# Nanobody edits at the surface of an HNH nuclease domain-containing protein

An arginine, the only one in the site examined here, projects from a helix near the target's N terminus, with strands and loops completing the surface. The target was an HNH nuclease domain-containing protein from a Gammaproteobacteria bacterium, and the binder was a nanobody. All structures and changes in binding described here were predicted, and none was measured.

Target sequence: MMTPRQQRLHAMTQQTHDSNCWIWQGQVSNSGYGRVMETQPDRSTKMVSAQTASYHAFVGAVPDGHLVRQRCGQRLCINPDHLELLAV

Starting nanobody: QVQLVESGGGVVQAGGSLRLSCAASGSFSRILTMAWYRQAPGNVRRLVAAIFDGEPDPNYEDSVRGRFTISRDNAENTVSLQMNSLKPEDTAIYYCNVYYYPSPNSPPRKSWGQGTQVTVSS

Predicted structure:
Amino acid sequence: MMTPRQQRLHAMTQQTHDSNCWIWQGQVSNSGYGRVMETQPDRSTKMVSAQTASYHAFVGAVPDGHLVRQRCGQRLCINPDHLELLAV
Amino acid sequence: QVQLVESGGGVVQAGGSLRLSCAASGSFSRILTMAWYRQAPGNVRRLVAAIFDGEPDPNYEDSVRGRFTISRDNAENTVSLQMNSLKPEDTAIYYCNVYYYPSPNSPPRKSWGQGTQVTVSS
């Protein structure tokens, strides 16, 4: 059973037949990546990338000096199985 | 399975208002999300507004915040979208969506309505 955060993220996607991608259906940035508003512990809100939110919800923390990237090449995919960390 | 019946679309002048309604029926264990999406010509379907179970505030796309209001009637399993101050950019097919458990031990599923056209003329 998924956590509420996992449920919200999964609910906002459409899964593709061919690649099993979870295509983000929410807000999209000018560069073509998904965006989502997250409520922080202090009840403030912060806009983060949808793939970063998915990685955090399903996989774990994103270490300093790293970004989340889709290894499938689909900018709107947030399937955690298709996400990887990239050192920068 | 959940069936969705949408109503309330139409043609309206810019600055006008419309109210969309969607009733969910059928068999399910629990509805987790009720939402409205829209699809403009040549674009993919995008979330407009959603009510997530357990969240106090609805989620809105930035371009509609302050103009659209989503509401849910849990007794009737109905979600509505009040759309005020409509702009030509709001022209789209609007789809009702539910994210739900069909049974307690099943994975969650989505159901979509047929869509209702909203056209905003300048």
């Amino acid at each position: 059973m998924m956590t509420p955060r996992q449920q919200r993220l999964h609910a906002m996607t459409q899964q593709t037949h061919d690649s099993n991608c979870w295509i983000w259906q929410g807000q999209v940035s000018n560069s073509g990546y998904g965006r989502v508003m997250e409520t922080q512990p202090d009840r403030s809100t912060k806009m983060v990338s949808a793939q970063t939110a998915s990685y955090h919800a399903f996989v774990g923390a994103v270490p300093d000096g790293h970004l989340v990237r889709q290894r499938c090449g689909q900018r709107l995919c947030i399937n955690p199985d298709h996400l990887e960390l990239l050192a920068v | 399975q959940v069936q969705l019946v949408e109503s309330g679309g139409g043609v309206v002048q810019a600055g006008g208002s419309l109210r969309l309604s969607c009733a969910a029926s059928g068999s399910f264990s629990r509805i987790l999300t009720m939402a409205w999406y829209r699809q403009a010509p040549g674009n993919v379907r995008r979330l407009v507004a959603a009510i997530f179970d357990g969240e106090p505030d609805p989620n809105y796309e930035d371009s509609v915040r302050g103009r659209f209001t989503i509401s849910r009637d849990n007794a009737e399993n109905t979600v509505s979208l009040q759309m005020n101050s409509l702009k030509p950019e709001d022209t789209a097919i609007y789809y009702c969506n539910v994210y739900y458990y069909p049974s307690p031990n099943s994975p969650p599923r989505k159901s979509w309505g047929q869509g209702t056209q909203v056209t905003v003329s300048s």

Residues were numbered sequentially along each chain, not by an antibody scheme. Each step edited the best nanobody so far, called the template, and was compared with it. The starting design had no reliable placement on the target, so its residues had no assignable contacts.

## The CDR loops

Step 1 combined Asn59Tyr in CDR2 with Pro108Ile in CDR3. Taken together, the edits appeared to disfavor predicted binding. The larger side chains produced no dependable pose, leaving no contacts to explain the decline.

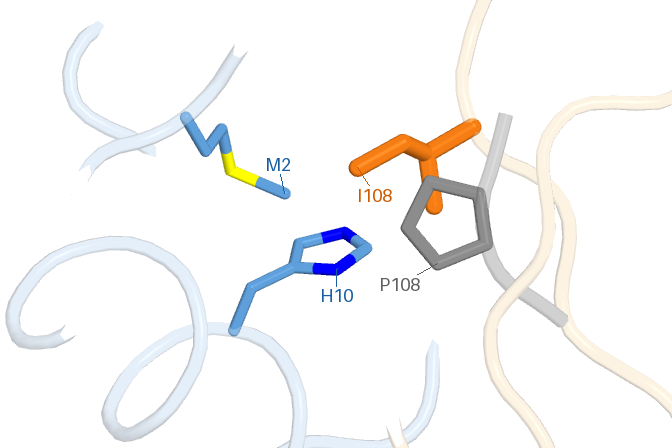
Pro108Ile near target Met2 and His10, with the old side chain gray, the new one orange and target residues blue. Here and below, any dashes link polar atoms that lie close in one sampled model; the text goes by what most predictions agree on, which may be fewer bonds.

Step 2, also on the starting design, paired Glu55Leu in CDR2 with Pro108Val. The variant probably bound less strongly, according to the prediction, and again could not be placed. Both steps removed the proline and may have loosened CDR3, but neither isolated that change.

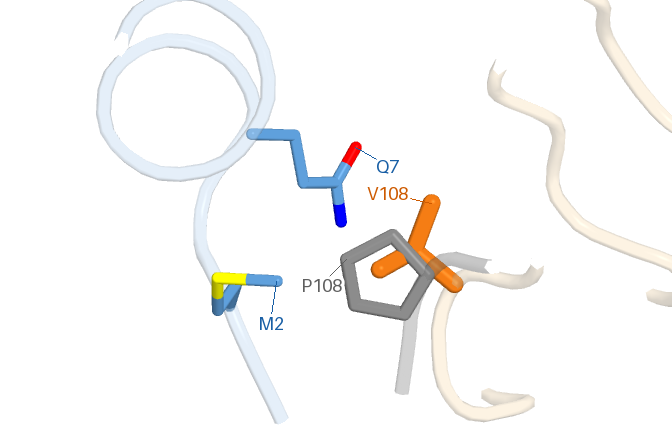
Pro108Val near target Met2 and Gln7, with the old binder laid onto the new pose.

Step 3 introduced charges through Thr33Asp in CDR1 and Tyr99Arg and Tyr101Arg in CDR3. These edits made computed binding weaker, and the pose remained uncertain. Flexible, charged arginines may have been poor substitutes for flat aromatic rings.

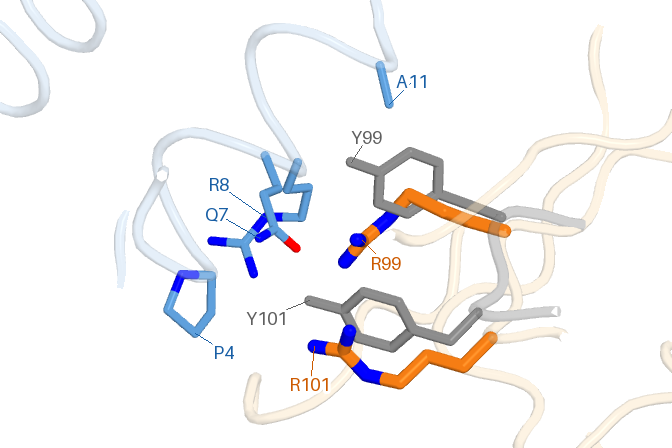
Tyr99Arg and Tyr101Arg near target Pro4, Gln7, Arg8 and Ala11, with the old binder laid onto the new pose.

Step 4 altered CDR2 of the starting design through Asp57Ser and Asn59Gln. Together they appeared to favor predicted binding greatly, and the variant became the template. It had a well-defined pose, in which Gln59 hydrogen-bonded to the backbone of target Met37, while Ser57 made no lasting contact. Glutamine's extra methylene may have brought the amide within reach of that strand, although removing the aspartate's charge could also have helped.

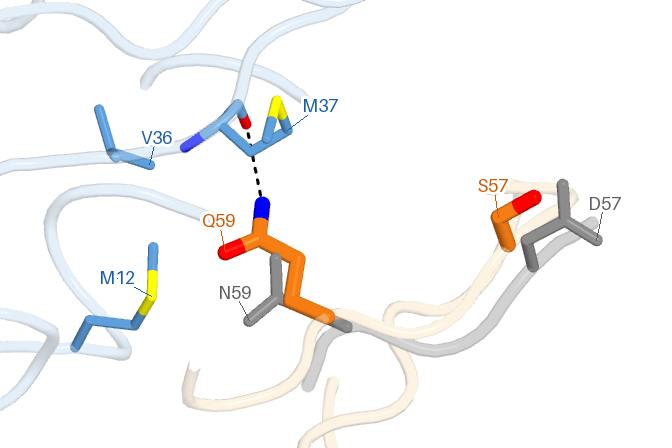
Asn59Gln and Asp57Ser beside target Met12, Val36 and Met37.

## The face of the target helix

Step 5 made Tyr99Phe, Tyr101Trp and Pro104Gly. Tyr99 had lain against target Gln7, His10 and Ala11, with a hydrogen bond to His10. Tyr101 had rested on target Met1 and hydrogen-bonded to Gln7, while Pro104 had only grazed Met1. The variant was predicted to bind far less strongly and lost its defined pose. Both replacement rings lacked a hydroxyl, suggesting that aromatic bulk was not enough, though glycine may also have slackened the loop.

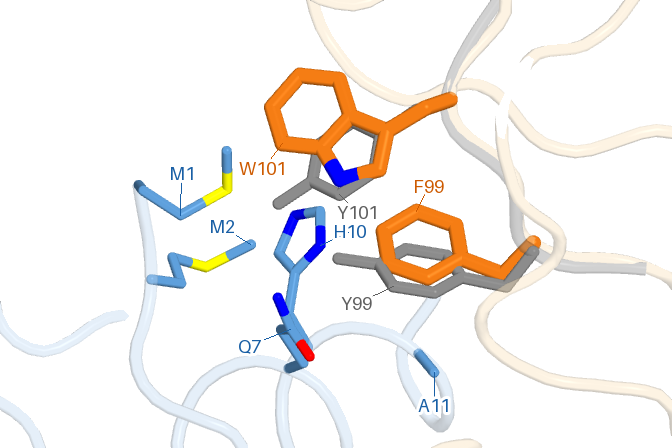
Tyr99Phe and Tyr101Trp near target Met1, Gln7, His10 and Ala11, with the variant laid onto the template's pose.

Step 6 combined Gln59Asn, Tyr99Gln and Pro108Met, affecting the bond to target Met37, the tyrosine on the helix and a proline resting on target Met2. The edits made modelled binding much weaker, and no reliable placement remained. The shorter amide may have fallen short of the strand, and glutamine at 99 offered no ring to cover the helix.

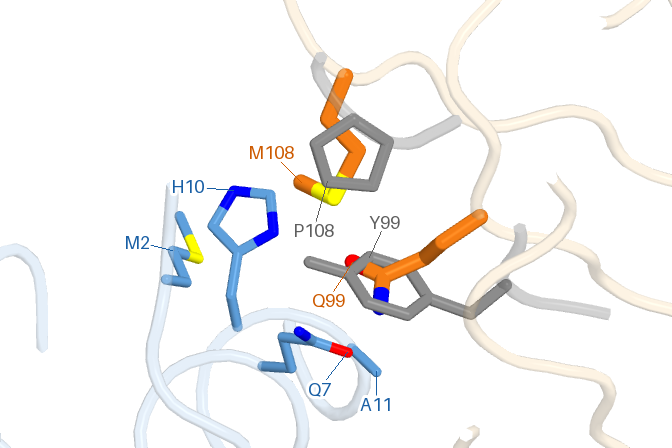
Tyr99Gln and Pro108Met near target Met2, Gln7, His10 and Ala11.

Step 7 joined Leu32Arg and Thr33Ser in CDR1 to Tyr99Phe. Leu32 had leaned on target Gln7, Thr33 had brushed Ala11, and Tyr99 had contacted both as well as His10. As a set, the edits appeared strongly to disfavor predicted binding, and the pose became uncertain. Either a charge at the leucine's position or the missing tyrosine hydroxyl could have been responsible.

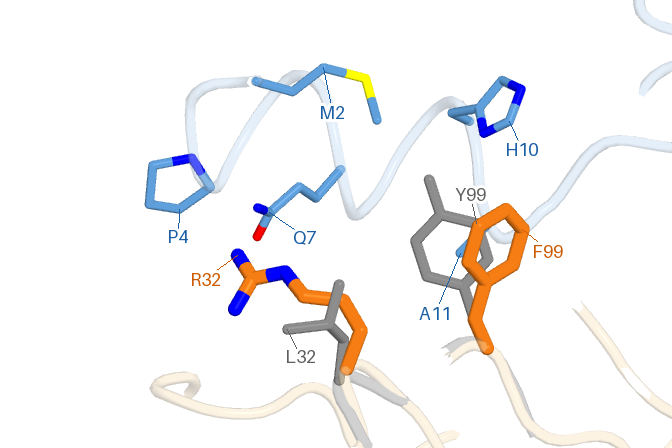
Tyr99Phe and Leu32Arg near target Gln7, His10 and Ala11, with the variant laid onto the template's pose.

Step 8 made Leu32Trp, Tyr99Phe and Tyr101Arg, replacing three residues that converged on target Gln7. The variant was expected to bind much less strongly and could not be positioned reliably. Tryptophan may have crowded this junction. Phe99 was also common to steps 5, 7 and 8, which pointed to the hydroxyl without proving its role.

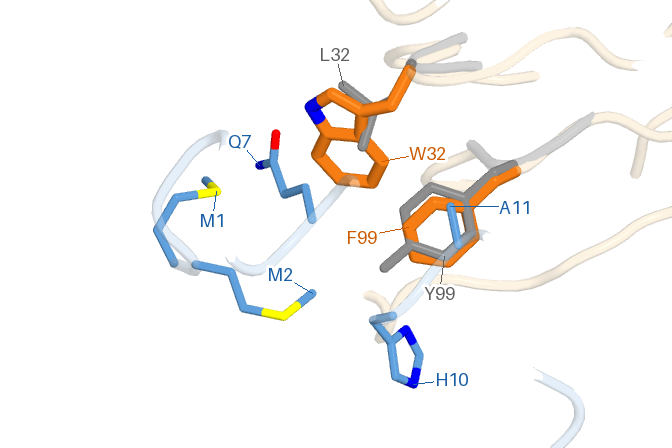
Tyr99Phe and Leu32Trp near target Gln7, His10 and Ala11, with the variant laid onto the template's pose.

Step 9 paired Phe52Tyr in CDR2 with Tyr99Ser. Phe52 had sat against target Arg8 and Met12, along the same helix as Tyr99. The pair made computed binding far weaker, leaving no dependable pose. Serine kept a hydroxyl but presumably lacked the reach and surface of tyrosine, while Tyr52 brought a polar group to a largely nonpolar contact.

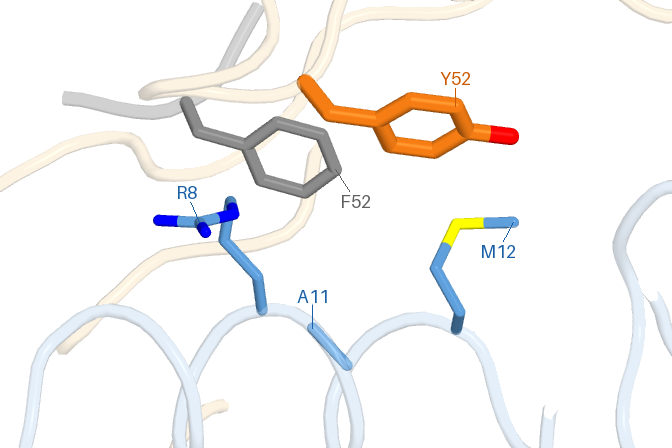
Phe52Tyr beside target Arg8, Ala11 and Met12.

## CDR1 and its neighbors

Step 10 made Arg30Phe and Thr33Ser. Arg30 had no persistent partner, and Thr33 lay only lightly against target Ala11. Taken together, the edits appeared to favor predicted binding, and both entered the template. Phe30 remained without a steady contact and Ser33 still just brushed Ala11, but the binder's Phe52 now reached that alanine too. Losing threonine's methyl may have let the ring settle closer, although the edits were not separated. Ser33 was therefore an unlikely sole cause of the decline in step 7.

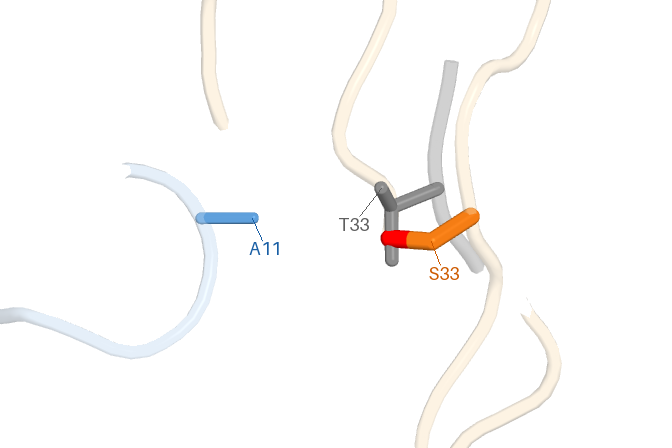
Thr33Ser beside target Ala11.

Step 11 combined Leu32Val with Ser103Thr and Arg109Glu in CDR3. Of the old residues, only Leu32 had a steady contact, with target Gln7. The variant probably bound more strongly, according to the prediction, and became the template. Val32 kept that contact, and neither Thr103 nor Glu109 gained one, so the contacts did not explain the improvement.

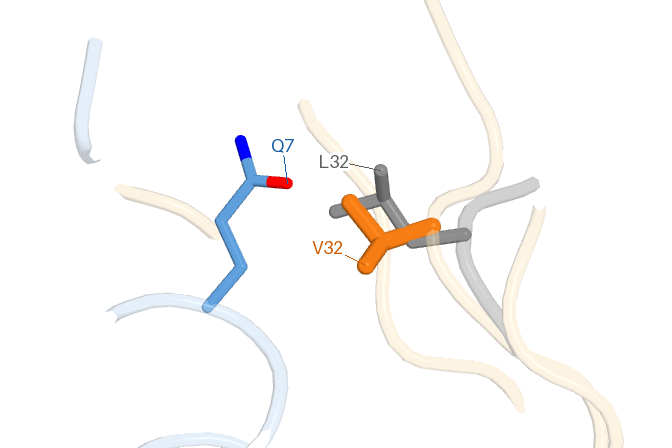
Leu32Val beside target Gln7.

Step 12 made Val32Ser and Glu55Gln. Val32 had rested on target Gln7, and Glu55 had lain along target Arg8 and formed a salt bridge with it. The edits made modelled binding much weaker, and the defined pose disappeared. Glutamine preserved glutamate's shape but not its charge, implicating the salt bridge, although serine also gave up valine's nonpolar surface.

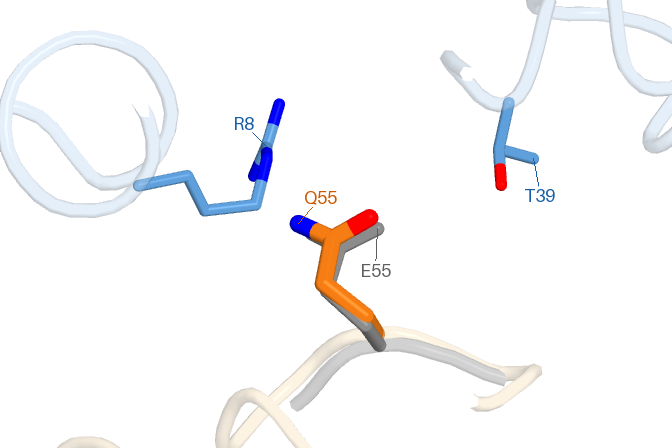
Glu55Gln near target Arg8 and Thr39, with the variant laid onto the template's pose.

## The helix end and adjoining strands

Step 13 paired Phe52Trp with Lys110His in CDR3. Phe52 had covered target Arg8, Ala11 and Met12, while Lys110 had lain against Ala11 and hydrogen-bonded to the backbone of Ala11 and Thr13. Together the edits appeared strongly to disfavor predicted binding. The nanobody stayed docked, but Trp52 lost target Met12 and His110 lost the bond to Thr13. The binder's Glu55 also stopped packing against Arg8, and Gln59 lost its bond to Met37. The larger ring may have displaced CDR2, and histidine was probably too short to bridge both backbone groups.

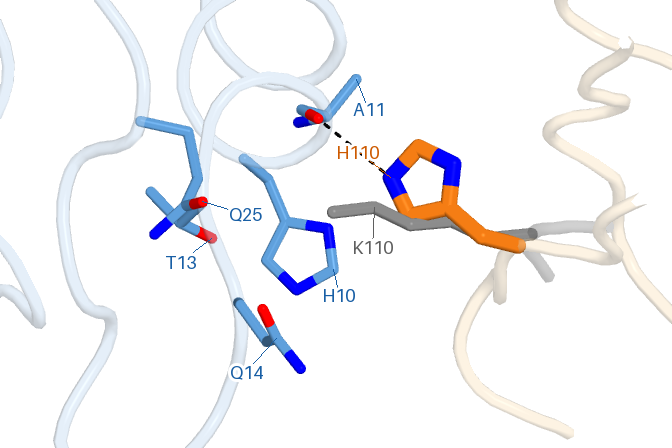
Lys110His near target His10, Ala11, Thr13, Gln14 and Gln25.

Step 14 made Phe52Leu and Pro108Ser, replacing the ring on the target helix and the proline against target Met2. The variant was predicted to bind far less strongly and had no trustworthy pose. Leucine may have covered too little of the helix, and serine lacked proline's rigidity and nonpolar surface.

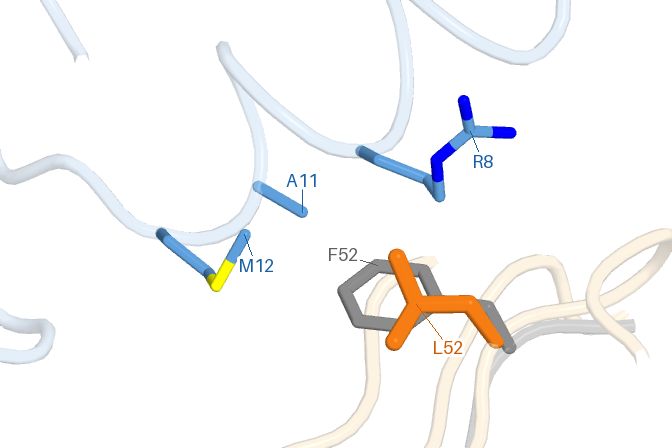
Phe52Leu near target Arg8, Ala11 and Met12, with the variant laid onto the template's pose.

Step 15 combined Ser33His and Gln59Ile. Ser33 had grazed target Ala11, and Gln59 had both lain against target Met37 and bonded to its backbone. The pair made computed binding much weaker, and the placement became unreliable. Isoleucine's side chain could not form that hydrogen bond, and histidine may have been too large beside the alanine.

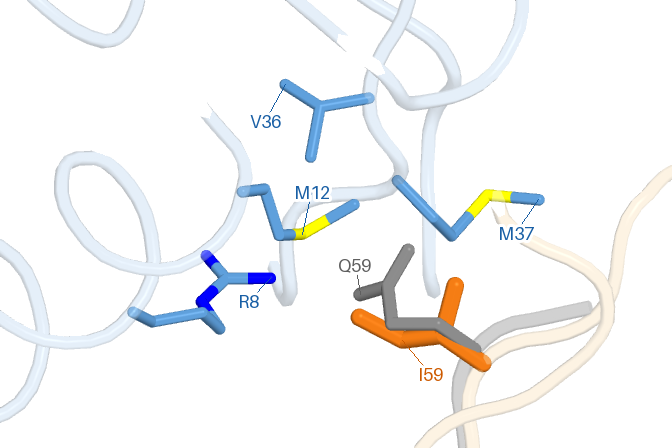
Gln59Ile near target Arg8, Met12, Val36 and Met37.

Step 16 made Phe52Ile and Gln59Glu, at the contacts with the target helix and target Met37 respectively. Taken together, they appeared to disfavor predicted binding severely, with no settled pose. Isoleucine lacked the flat ring. Glutamate matched glutamine's length but could not donate a hydrogen bond, which would matter if the partner was the backbone carbonyl.

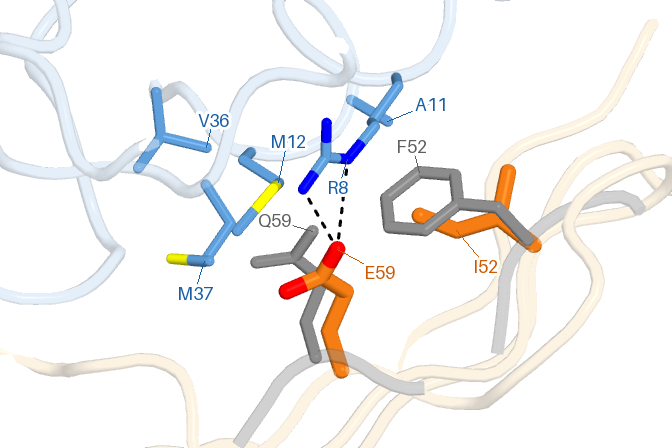
Phe52Ile and Gln59Glu near target Arg8, Ala11, Met12, Val36 and Met37.

## The complete interface

The best design was that of step 11, carrying Arg30Phe, Leu32Val, Thr33Ser, Asp57Ser, Asn59Gln, Ser103Thr and Arg109Glu. It had a confidently modelled interface and was predicted to bind far more strongly than the starting nanobody.

Final nanobody: QVQLVESGGGVVQAGGSLRLSCAASGSFSFIVSMAWYRQAPGNVRRLVAAIFDGEPSPQYEDSVRGRFTISRDNAENTVSLQMNSLKPEDTAIYYCNVYYYPTPNSPPEKSWGQGTQVTVSS

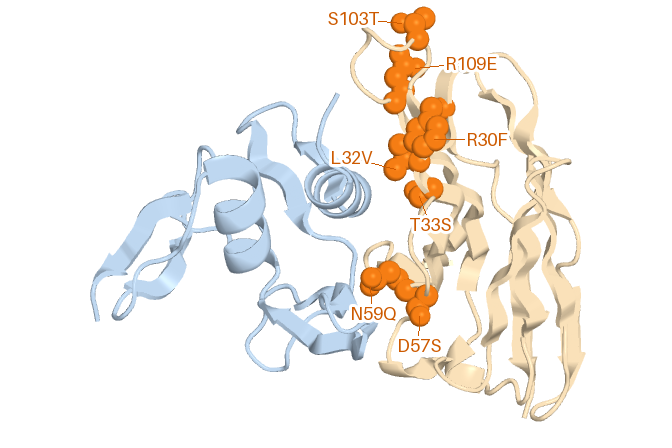
The final complex, with the target pale blue, the binder pale orange and side chains differing from the start as orange spheres.

The unedited framework also took part. Its Tyr37 lay against target Gln25, Arg46 bonded to the backbone of target Trp24, and Asp62 contacted target Gln27. Framework Leu47 rested on target Met12 and shared a backbone hydrogen bond with Gln25.

The predictions favored a binder that covered the target helix with aromatic rings and secured its margins with polar contacts. That meant Phe52 over target Arg8, Ala11 and Met12, Tyr99 bonding to target His10, and Tyr101 reaching target Gln7 and the N terminus. Around them, the favored residues were an acidic Glu55 against target Arg8, a long neutral amide at 59 for the Met37 backbone, and Lys110 for the backbone of Ala11 and Thr13. A modest aliphatic residue suited position 32, a small one position 33, and proline position 108.

The changes to avoid were replacing either tyrosine, altering the ring at 52, removing the charge at 55, exchanging Gln59, Pro108 or Lys110, and adding bulk or charge at 32 or 33. Because edits always came in groups, these remained inferred preferences of the predictions.